# Substitutions in a minibinder against a clostridial protein

The target is the putative Se/S carrier protein-like domain-containing protein from Clostridia.

Target sequence: MENYYCIVTFHTTNHALNFEKAMKEKDIDVKLMPVPRQVSSSCGTAAQFPCSMKREIVNICGEKHIEIDEIHKIYQKESNSLLSKLFKASK

Starting binder sequence: SRREEAEIARELAEDFIDMLFYPYPSEEKKEEMIDVIERFLERNPRILDRFIRFMEEFRRRYEFDRESEDFRRRMEFLERLLERLERLRRRQ

Predicted starting complex, target first:
Amino acid sequence: MENYYCIVTFHTTNHALNFEKAMKEKDIDVKLMPVPRQVSSSCGTAAQFPCSMKREIVNICGEKHIEIDEIHKIYQKESNSLLSKLFKASK
Amino acid sequence: SRREEAEIARELAEDFIDMLFYPYPSEEKKEEMIDVIERFLERNPRILDRFIRFMEEFRRRYEFDRESEDFRRRMEFLERLLERLERLRRRQ
């Protein structure tokens, strides 16, 4: 299990929907999500994708003319989050 | 203090949102986390009120096409949590 995950951002919600449809057609597991708080974006929707498939996903977007904005790694602060501390205390 | 309570509520809301969209808590573990949040907020009514406000603000701002099944399922956790917390707030 990695301590980060990968997202792609978009300029518009329609771009995010087009991305999701194209990846479903290729059987690539992506999940639309709100843009995480660490990321600034003009569109509030991002897609989570497997980090190992970054190059393949970028190539597909180029081939199918699917516009994306930026790709980010989002690091999880597992040990210090307030929720994590409360969860551990409950155990 | 009230500033500290607001910051705790914001931090907890942000942690919950991150959990909601991360791939790795199982559904069972997510249910356990909701219970933990509810117990903490039950003991902390000022934080409860602010937490609800932050979560409602998030829900209102985060709008996109609901055709995605994954989005709908993850938002179900948010809706379940908010329903339980609203009932808890009414009792206080």
């Amino acid at each position: 299990m990695e301590n980060y995950y990968c997202i792609v951002t978009f300029h518009t919600t329609n771009h995010a929907l087009n991305f999701e449809k194209a990846m479903k057609e290729k059987d690539i597991d992506v999940k639309l999500m709100p843009v995480p708080r660490q990321v600034s974006s003009s569109c509030g929707t991002a897609a989570q994708f497997p980090c190992s498939m970054k190059r393949e996903i970028v190539n597909i977007c180029g081939e199918k003319h699917i516009e994306i904005d930026e790709i980010h790694k989002i690091y999880q602060k597992e040990s210090n989050s307030l929720l994590s501390k409360l969860f551990k205390a409950s155990k | 203090s009230r500033r500290e309570e607001a910051e705790i509520a914001r931090e907890l809301a942000e942690d919950f949102i991150d959990m909601l969209f991360y791939p790795y808590p199982s559904e069972e573990k997510k249910e356990e986390m909701i219970d933990v949040i509810e117990r903490f907020l039950e003991r902390n009514p000022r934080i409860l009120d602010r937490f609800i406000r932050f979560m409602e603000e998030f829900r209102r701002r985060y709008e996109f096409d609901r055709e995605s099944e994954d989005f709908r399922r993850r938002m179900e956790f948010l809706e379940r949590l908010l329903e339980r917390l609203e009932r808890l707030r009414r009792r206080q």

All structures and binding outcomes here are computed predictions rather than measurements.

## Trial 1

What is the predicted effect on binding of changing the binder's Glu14 to Asp? Neutral. On helix 1, either acid packs against target Arg37 and forms a salt bridge with it, so the shorter side chain appears to reach well enough. The starting design remains the reference, the best design so far, on which the next trial is built.

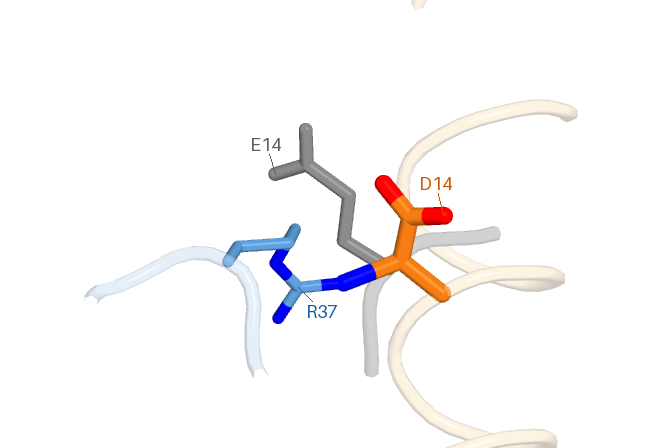
Glu14 to Asp beside target Arg37, with the old side chain gray, the new one orange and target residues blue. Throughout, dashed lines are the polar contacts of just the one model drawn; the description keeps to bonds found in a majority of the models.

## Trial 2

How does predicted binding shift, if at all, with Tyr24 to Glu and Glu67 to Arg? It shifts upward. Neither original residue contacts the target steadily, nor does Glu24 in its loop, while Arg67 on helix 3 only grazes target Leu17.

Elsewhere, binder Tyr62 gains a hydrogen bond to the backbone of target Gly44, Phe71 meets target Pro34 and Tyr22 meets target Gln48, though Arg74 leaves target Lys31. The benefit may be indirect, and neither substitution can take sole credit. Both enter the reference.

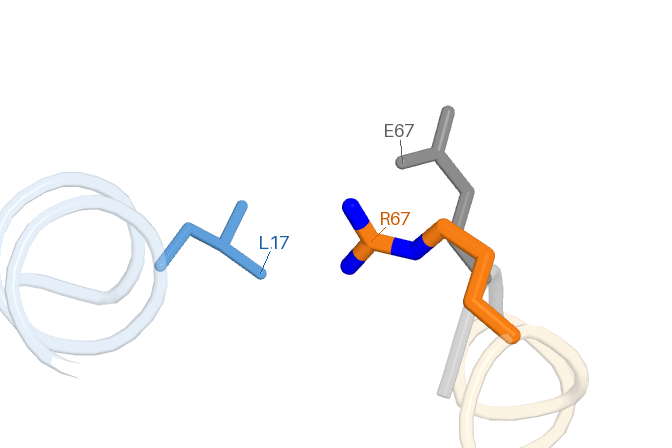
Glu67 to Arg beside target Leu17.

## Trial 3

If you try Phe40 to Tyr and Asp70 to Glu, what outcome would you anticipate? A predicted decline. In the reference, Phe40 on helix 2 rests against target Leu86, and Asp70 on helix 4 against target Lys31. The variant cannot be placed reliably on the target, so its contacts offer no explanation. Both substitutions are dropped.

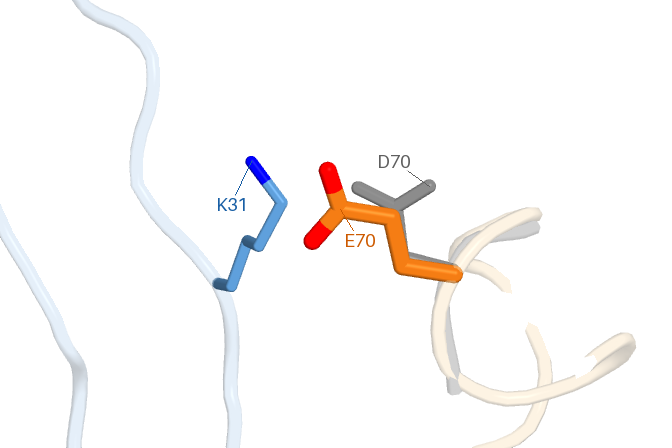
Asp70 to Glu near target Lys31, with the variant overlaid on the earlier design's pose.

## Trial 4

What effect do Pro45 to Arg, Arg61 to Ser and Asp65 to Leu have on predicted binding? A strongly positive one. All lie on helix 3, and none of the old residues engages the target steadily. Of the new ones, only Leu65 does, settling against target Thr13, Leu17 and Thr45. Neighboring binder Phe64 also gains target Asn14, amid other packing gains and losses.

Replacing a charge with a side chain that can cover this uncharged patch plausibly helps, although the trial does not isolate it. All three substitutions are carried forward.

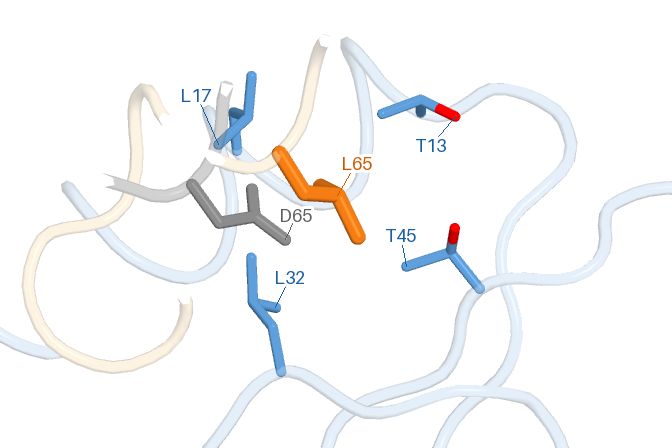
Asp65 to Leu among target Thr13, Leu17, Leu32 and Thr45.

## Trial 5

Which way, if either, does modelled binding move with Phe21 to Lys and Phe64 to Tyr? Sharply downward. In the reference, Phe21 on helix 1 covers target Met33 and Pro34, while Phe64 on helix 3 lies against target Thr13, Asn14 and Leu17. A charge may suit the nonpolar Met33 and Pro34 poorly, but the variant has no trustworthy bound structure, and either substitution could be responsible. The reference stands.

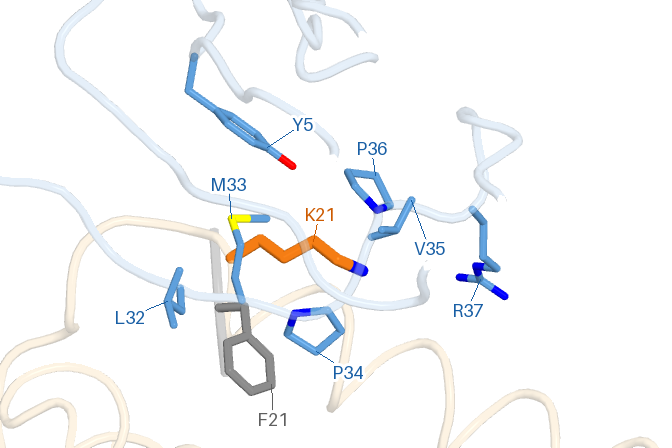
Phe21 to Lys near target Tyr5 and the stretch from Leu32 to Arg37.

## Trial 6

What would you expect from Glu11 to Tyr? A decline in predicted binding. Glu11 on helix 1 leans on target Leu82, whereas tyrosine finds no lasting partner. Binder Met33 also loses target Leu83, while binder Met19 picks up target Leu83 and Phe87. The flexible glutamate may fit here better than a bulky ring, and it stays.

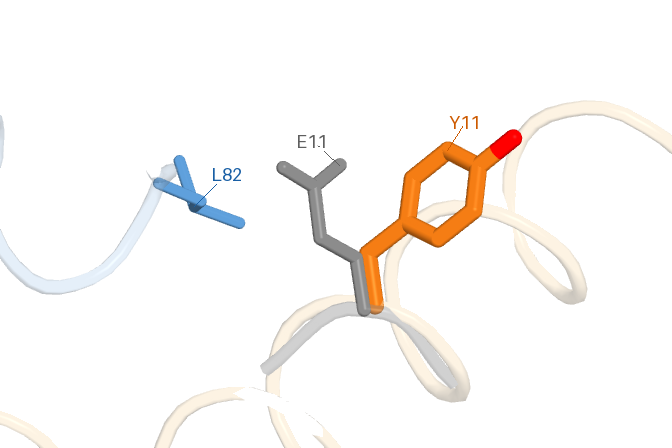
Glu11 to Tyr beside target Leu82.

## Trial 7

What is the computed effect of Glu32 to Met with Phe58 to Leu? Strongly negative. In the reference, Glu32 on helix 2 touches target Phe87, and Phe58 on helix 3 sits against target Pro34. Aromatic rings often pair well with proline, so losing one could be costly, but the variant's placement is too uncertain to assign a cause. Neither substitution is kept.

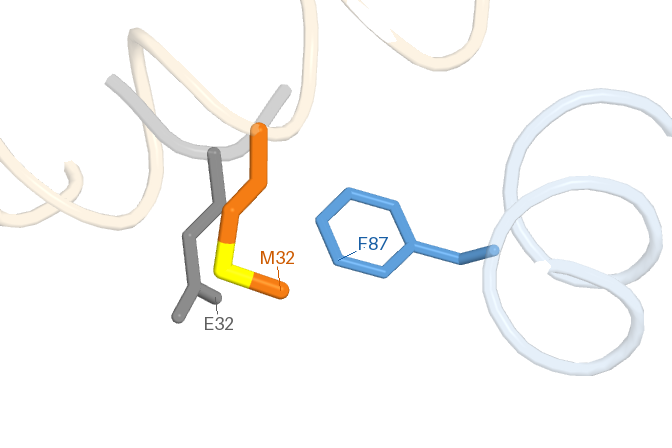
Glu32 to Met beside target Phe87.

## Trial 8

Does predicted binding shift with Asp18 to Asn and Val36 to Ile? Hardly at all. On helix 1, neutral Asn18 gives up the salt bridge to target Arg37. On helix 2, the larger Ile36 keeps target Leu86 and Phe87 and also reaches target Ser90. The loss and gain may cancel, or both may matter little. The reference is unchanged.

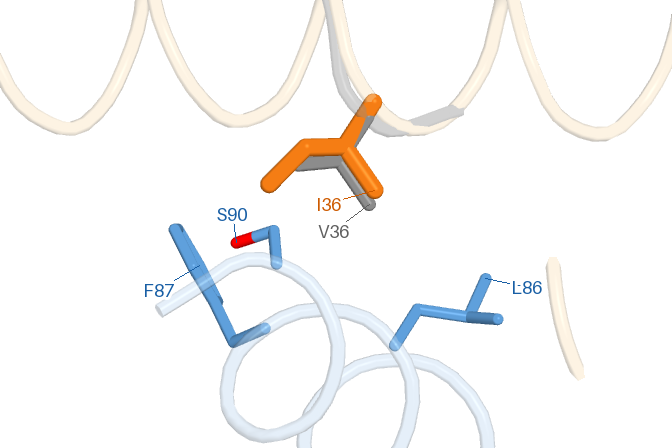
Val36 to Ile near target Leu86, Phe87 and Ser90.

## Trial 9

If you combine Leu12 to Val, Phe21 to Ala and Phe64 to Val, what would you anticipate? Essentially no predicted change. Each smaller side chain loses packing: Val12 on helix 1 only brushes target Leu82 and Leu83, Ala21 scarcely reaches target Met33 and Pro34, and Val64 retains just target Thr13.

Binder Asp15 also loses its hydrogen bonds to the target backbone. New contacts may compensate, as binder Phe16 meets target Leu83 and binder Asp18 hydrogen-bonds to the backbone of target Arg37. The reference stays.

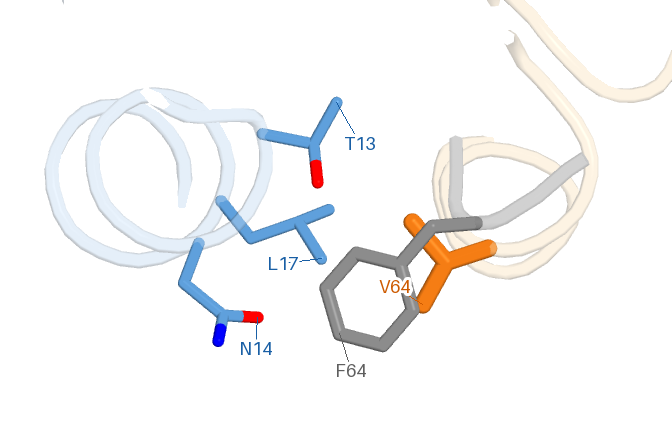
Phe64 to Val near target Thr13, Asn14 and Leu17.

## Trial 10

What is the effect of Phe21 to Asn alone? Strongly negative for predicted binding. Asn21 keeps target Met33 but loses Pro34, and binder Tyr22, Met33 and Phe64 also shed packing. Since alanine is tolerated here, at least alongside the other substitutions of trial 9, size alone is an unlikely explanation. More probably, a polar amide is costly to bury against this nonpolar surface. Phe21 is retained.

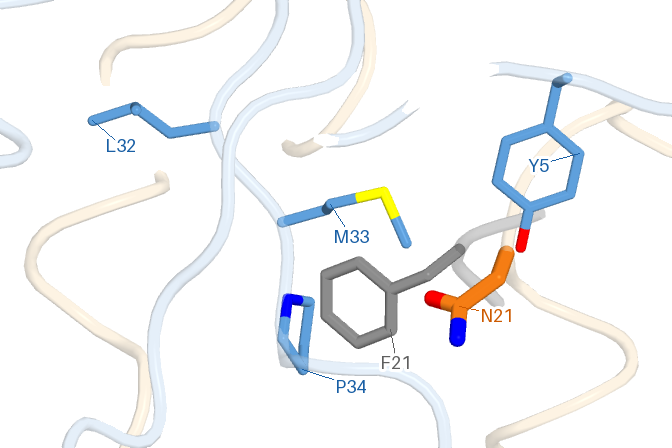
Phe21 to Asn near target Tyr5, Leu32, Met33 and Pro34.

## Trial 11

How does modelled binding respond to Glu11 to Thr, Val36 to Ile and Arg74 to Leu? It falls steeply. Thr11 loses target Leu82, Leu74 on helix 4 loses target Lys31, and binder Asp15 loses its hydrogen bond to the backbone of target Leu83. Ile36 again adds target Ser90, as in the neutral trial 8, so suspicion falls mainly on the other two. None is carried forward.

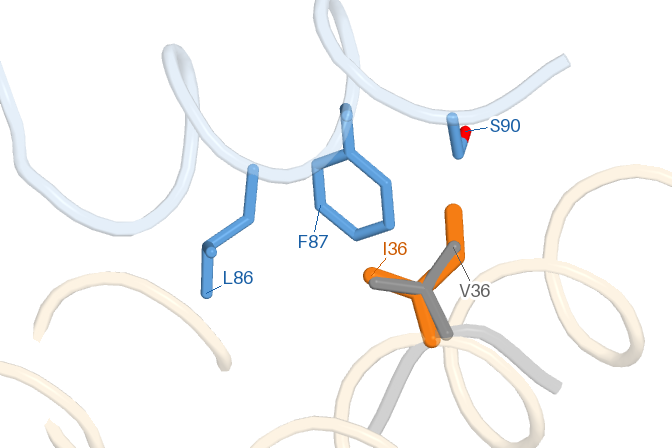
Val36 to Ile beside target Leu86, Phe87 and Ser90.

## Trial 12

What outcome would you expect from Pro23 to Glu? A predicted improvement. The loop proline touches target Gln76, whereas glutamate makes no steady contact. Its neighbor, binder Glu24, now forms a salt bridge with target Lys31, although some packing against target Met33 and Phe87 is lost. Removing the rigid proline may let the loop bring these charges together. Glu23 joins the reference.

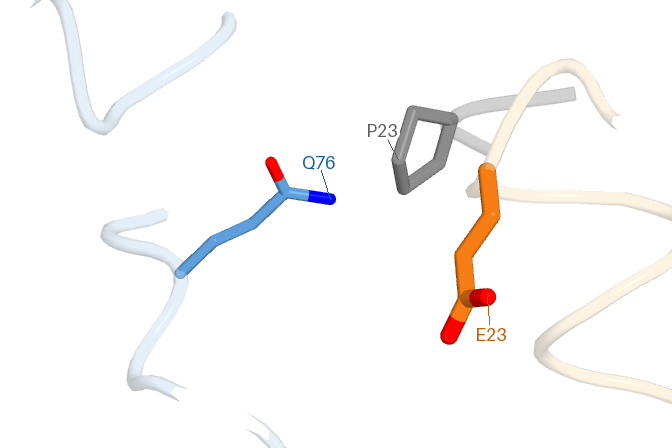
Pro23 to Glu near target Gln76.

## Trial 13

What effect is predicted for Pro25 to Phe with Met75 to Asp? A strongly negative one. Neither Pro25 in the loop nor Met75 on helix 4 contacts the target steadily, and the variant yields no dependable bound model. Contacts do not explain the result, though the binder's own fold might be disturbed. Both substitutions are discarded.

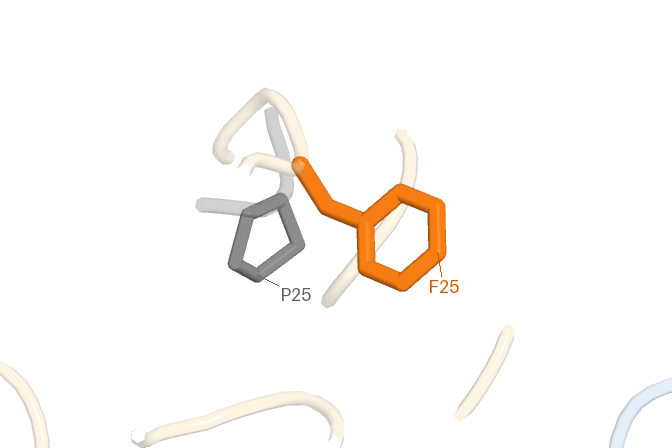
Pro25 to Phe, with no target residue near enough to draw.

## Trial 14

How, if at all, do Asp15 to Glu, Lys29 to Glu and Arg91 to Gly shift predicted binding? Far downward. On helix 1, Glu15 preserves the hydrogen bonds to the backbone of target Leu82 and Leu83 and even adds packing against Leu82. Binder positions 29 on helix 2 and 91 on helix 4 have no lasting target contact before or after. The contacts leave so large a decline unexplained, and the reference stands.

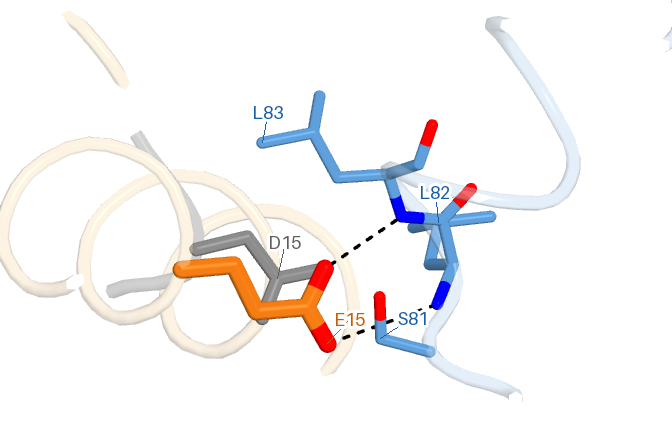
Asp15 to Glu near target Ser81, Leu82 and Leu83.

## Trial 15

If you try Leu65 to Thr, what would you anticipate? An improvement in predicted binding. Leucine's packing against target Thr13, Leu17 and Thr45 gives way to a hydrogen bond with Thr45, and binder Ser68 gains contact with target Leu32. Taken with the original aspartate, this suggests that the site suits an uncharged side chain, especially a compact one that can pair with the target's threonine. Thr65 enters the reference.

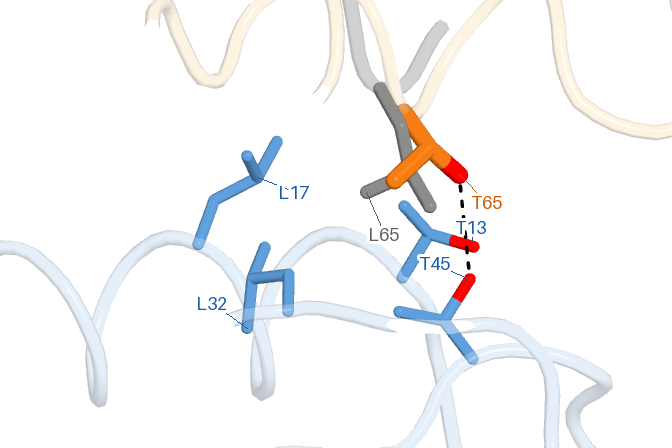
Leu65 to Thr among target Thr13, Leu17, Leu32 and Thr45.

## Trial 16

What is the predicted effect of Phe40 to Tyr with Ser68 to Asn? Negative. Tyr40 still rests on target Leu86. Asn68, in a loop, keeps target Leu32 but loses serine's hydrogen bond to target Glu20, and new contacts elsewhere with target Arg37 and Cys43 apparently do not compensate. The lost bond may matter, but Tyr40 also features in the decline of trial 3, so the blame is unresolved. Neither is kept.

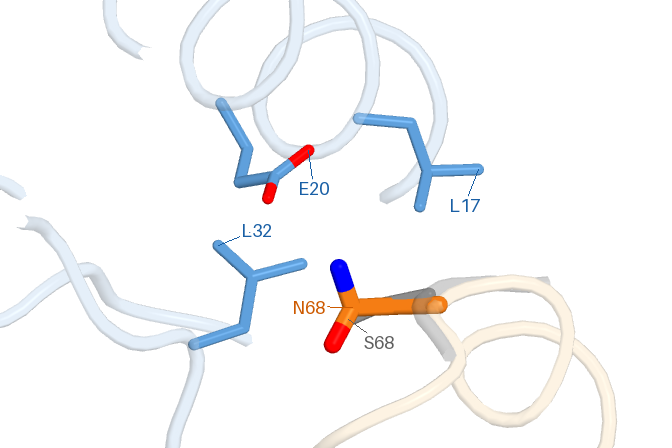
Ser68 to Asn near target Leu17, Glu20 and Leu32.

## The final design

The best design comes from trial 15 and is predicted to bind far better than the start. It carries Pro23 to Glu, Tyr24 to Glu, Pro45 to Arg, Arg61 to Ser, Asp65 to Thr and Glu67 to Arg.

Final binder sequence: SRREEAEIARELAEDFIDMLFYEEPSEEKKEEMIDVIERFLERNRRILDRFIRFMEEFRRSYEFTRRSEDFRRRMEFLERLLERLERLRRRQ

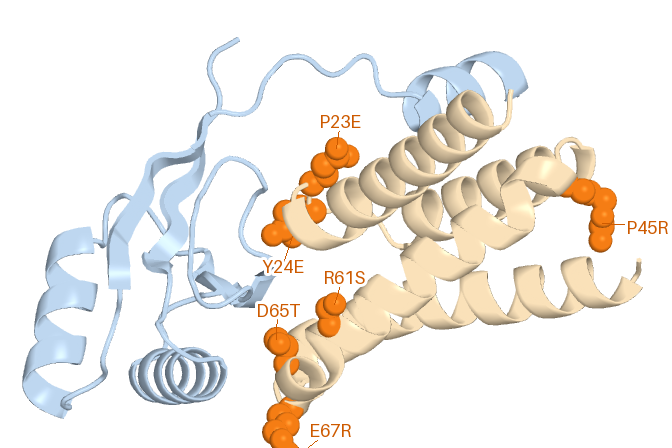
The final complex, with the target pale blue, the binder pale orange and side chains that differ from the start as orange spheres.

## What this target wants from a binder

The predictions favor nonpolar cover for two target surfaces. Binder Leu12, Met33, Val36, Ile37 and Phe40 cover the helical patch of target Leu82, Leu83, Leu86 and Phe87. The binder's aromatic Phe21, Tyr22, Phe58, Tyr62 and Phe71 surround target Pro34. Nearby, binder Phe64 and Arg67 lie against target Leu17. Many of these roles rest on the modelled structure rather than on single substitutions.

Around that packing, the predictions favor well-placed polar groups: Asp15 at the backbone of target Leu82 and Leu83, Glu24 opposite target Lys31 with Glu rather than Pro before it, Thr65 at target Thr45, and Ser68 at target Glu20. The binder acids facing target Arg37, Glu14 and Asp18, appear more forgiving.

The clearest things to avoid are a polar side chain at binder position 21 and a bulky ring in place of Glu11. Tyr40, Leu58, Glu15 and Leu74 warrant caution, though they appear only in combinations. Positions without target contacts deserve care too, since substitutions there accompany both gains and large losses in predicted binding.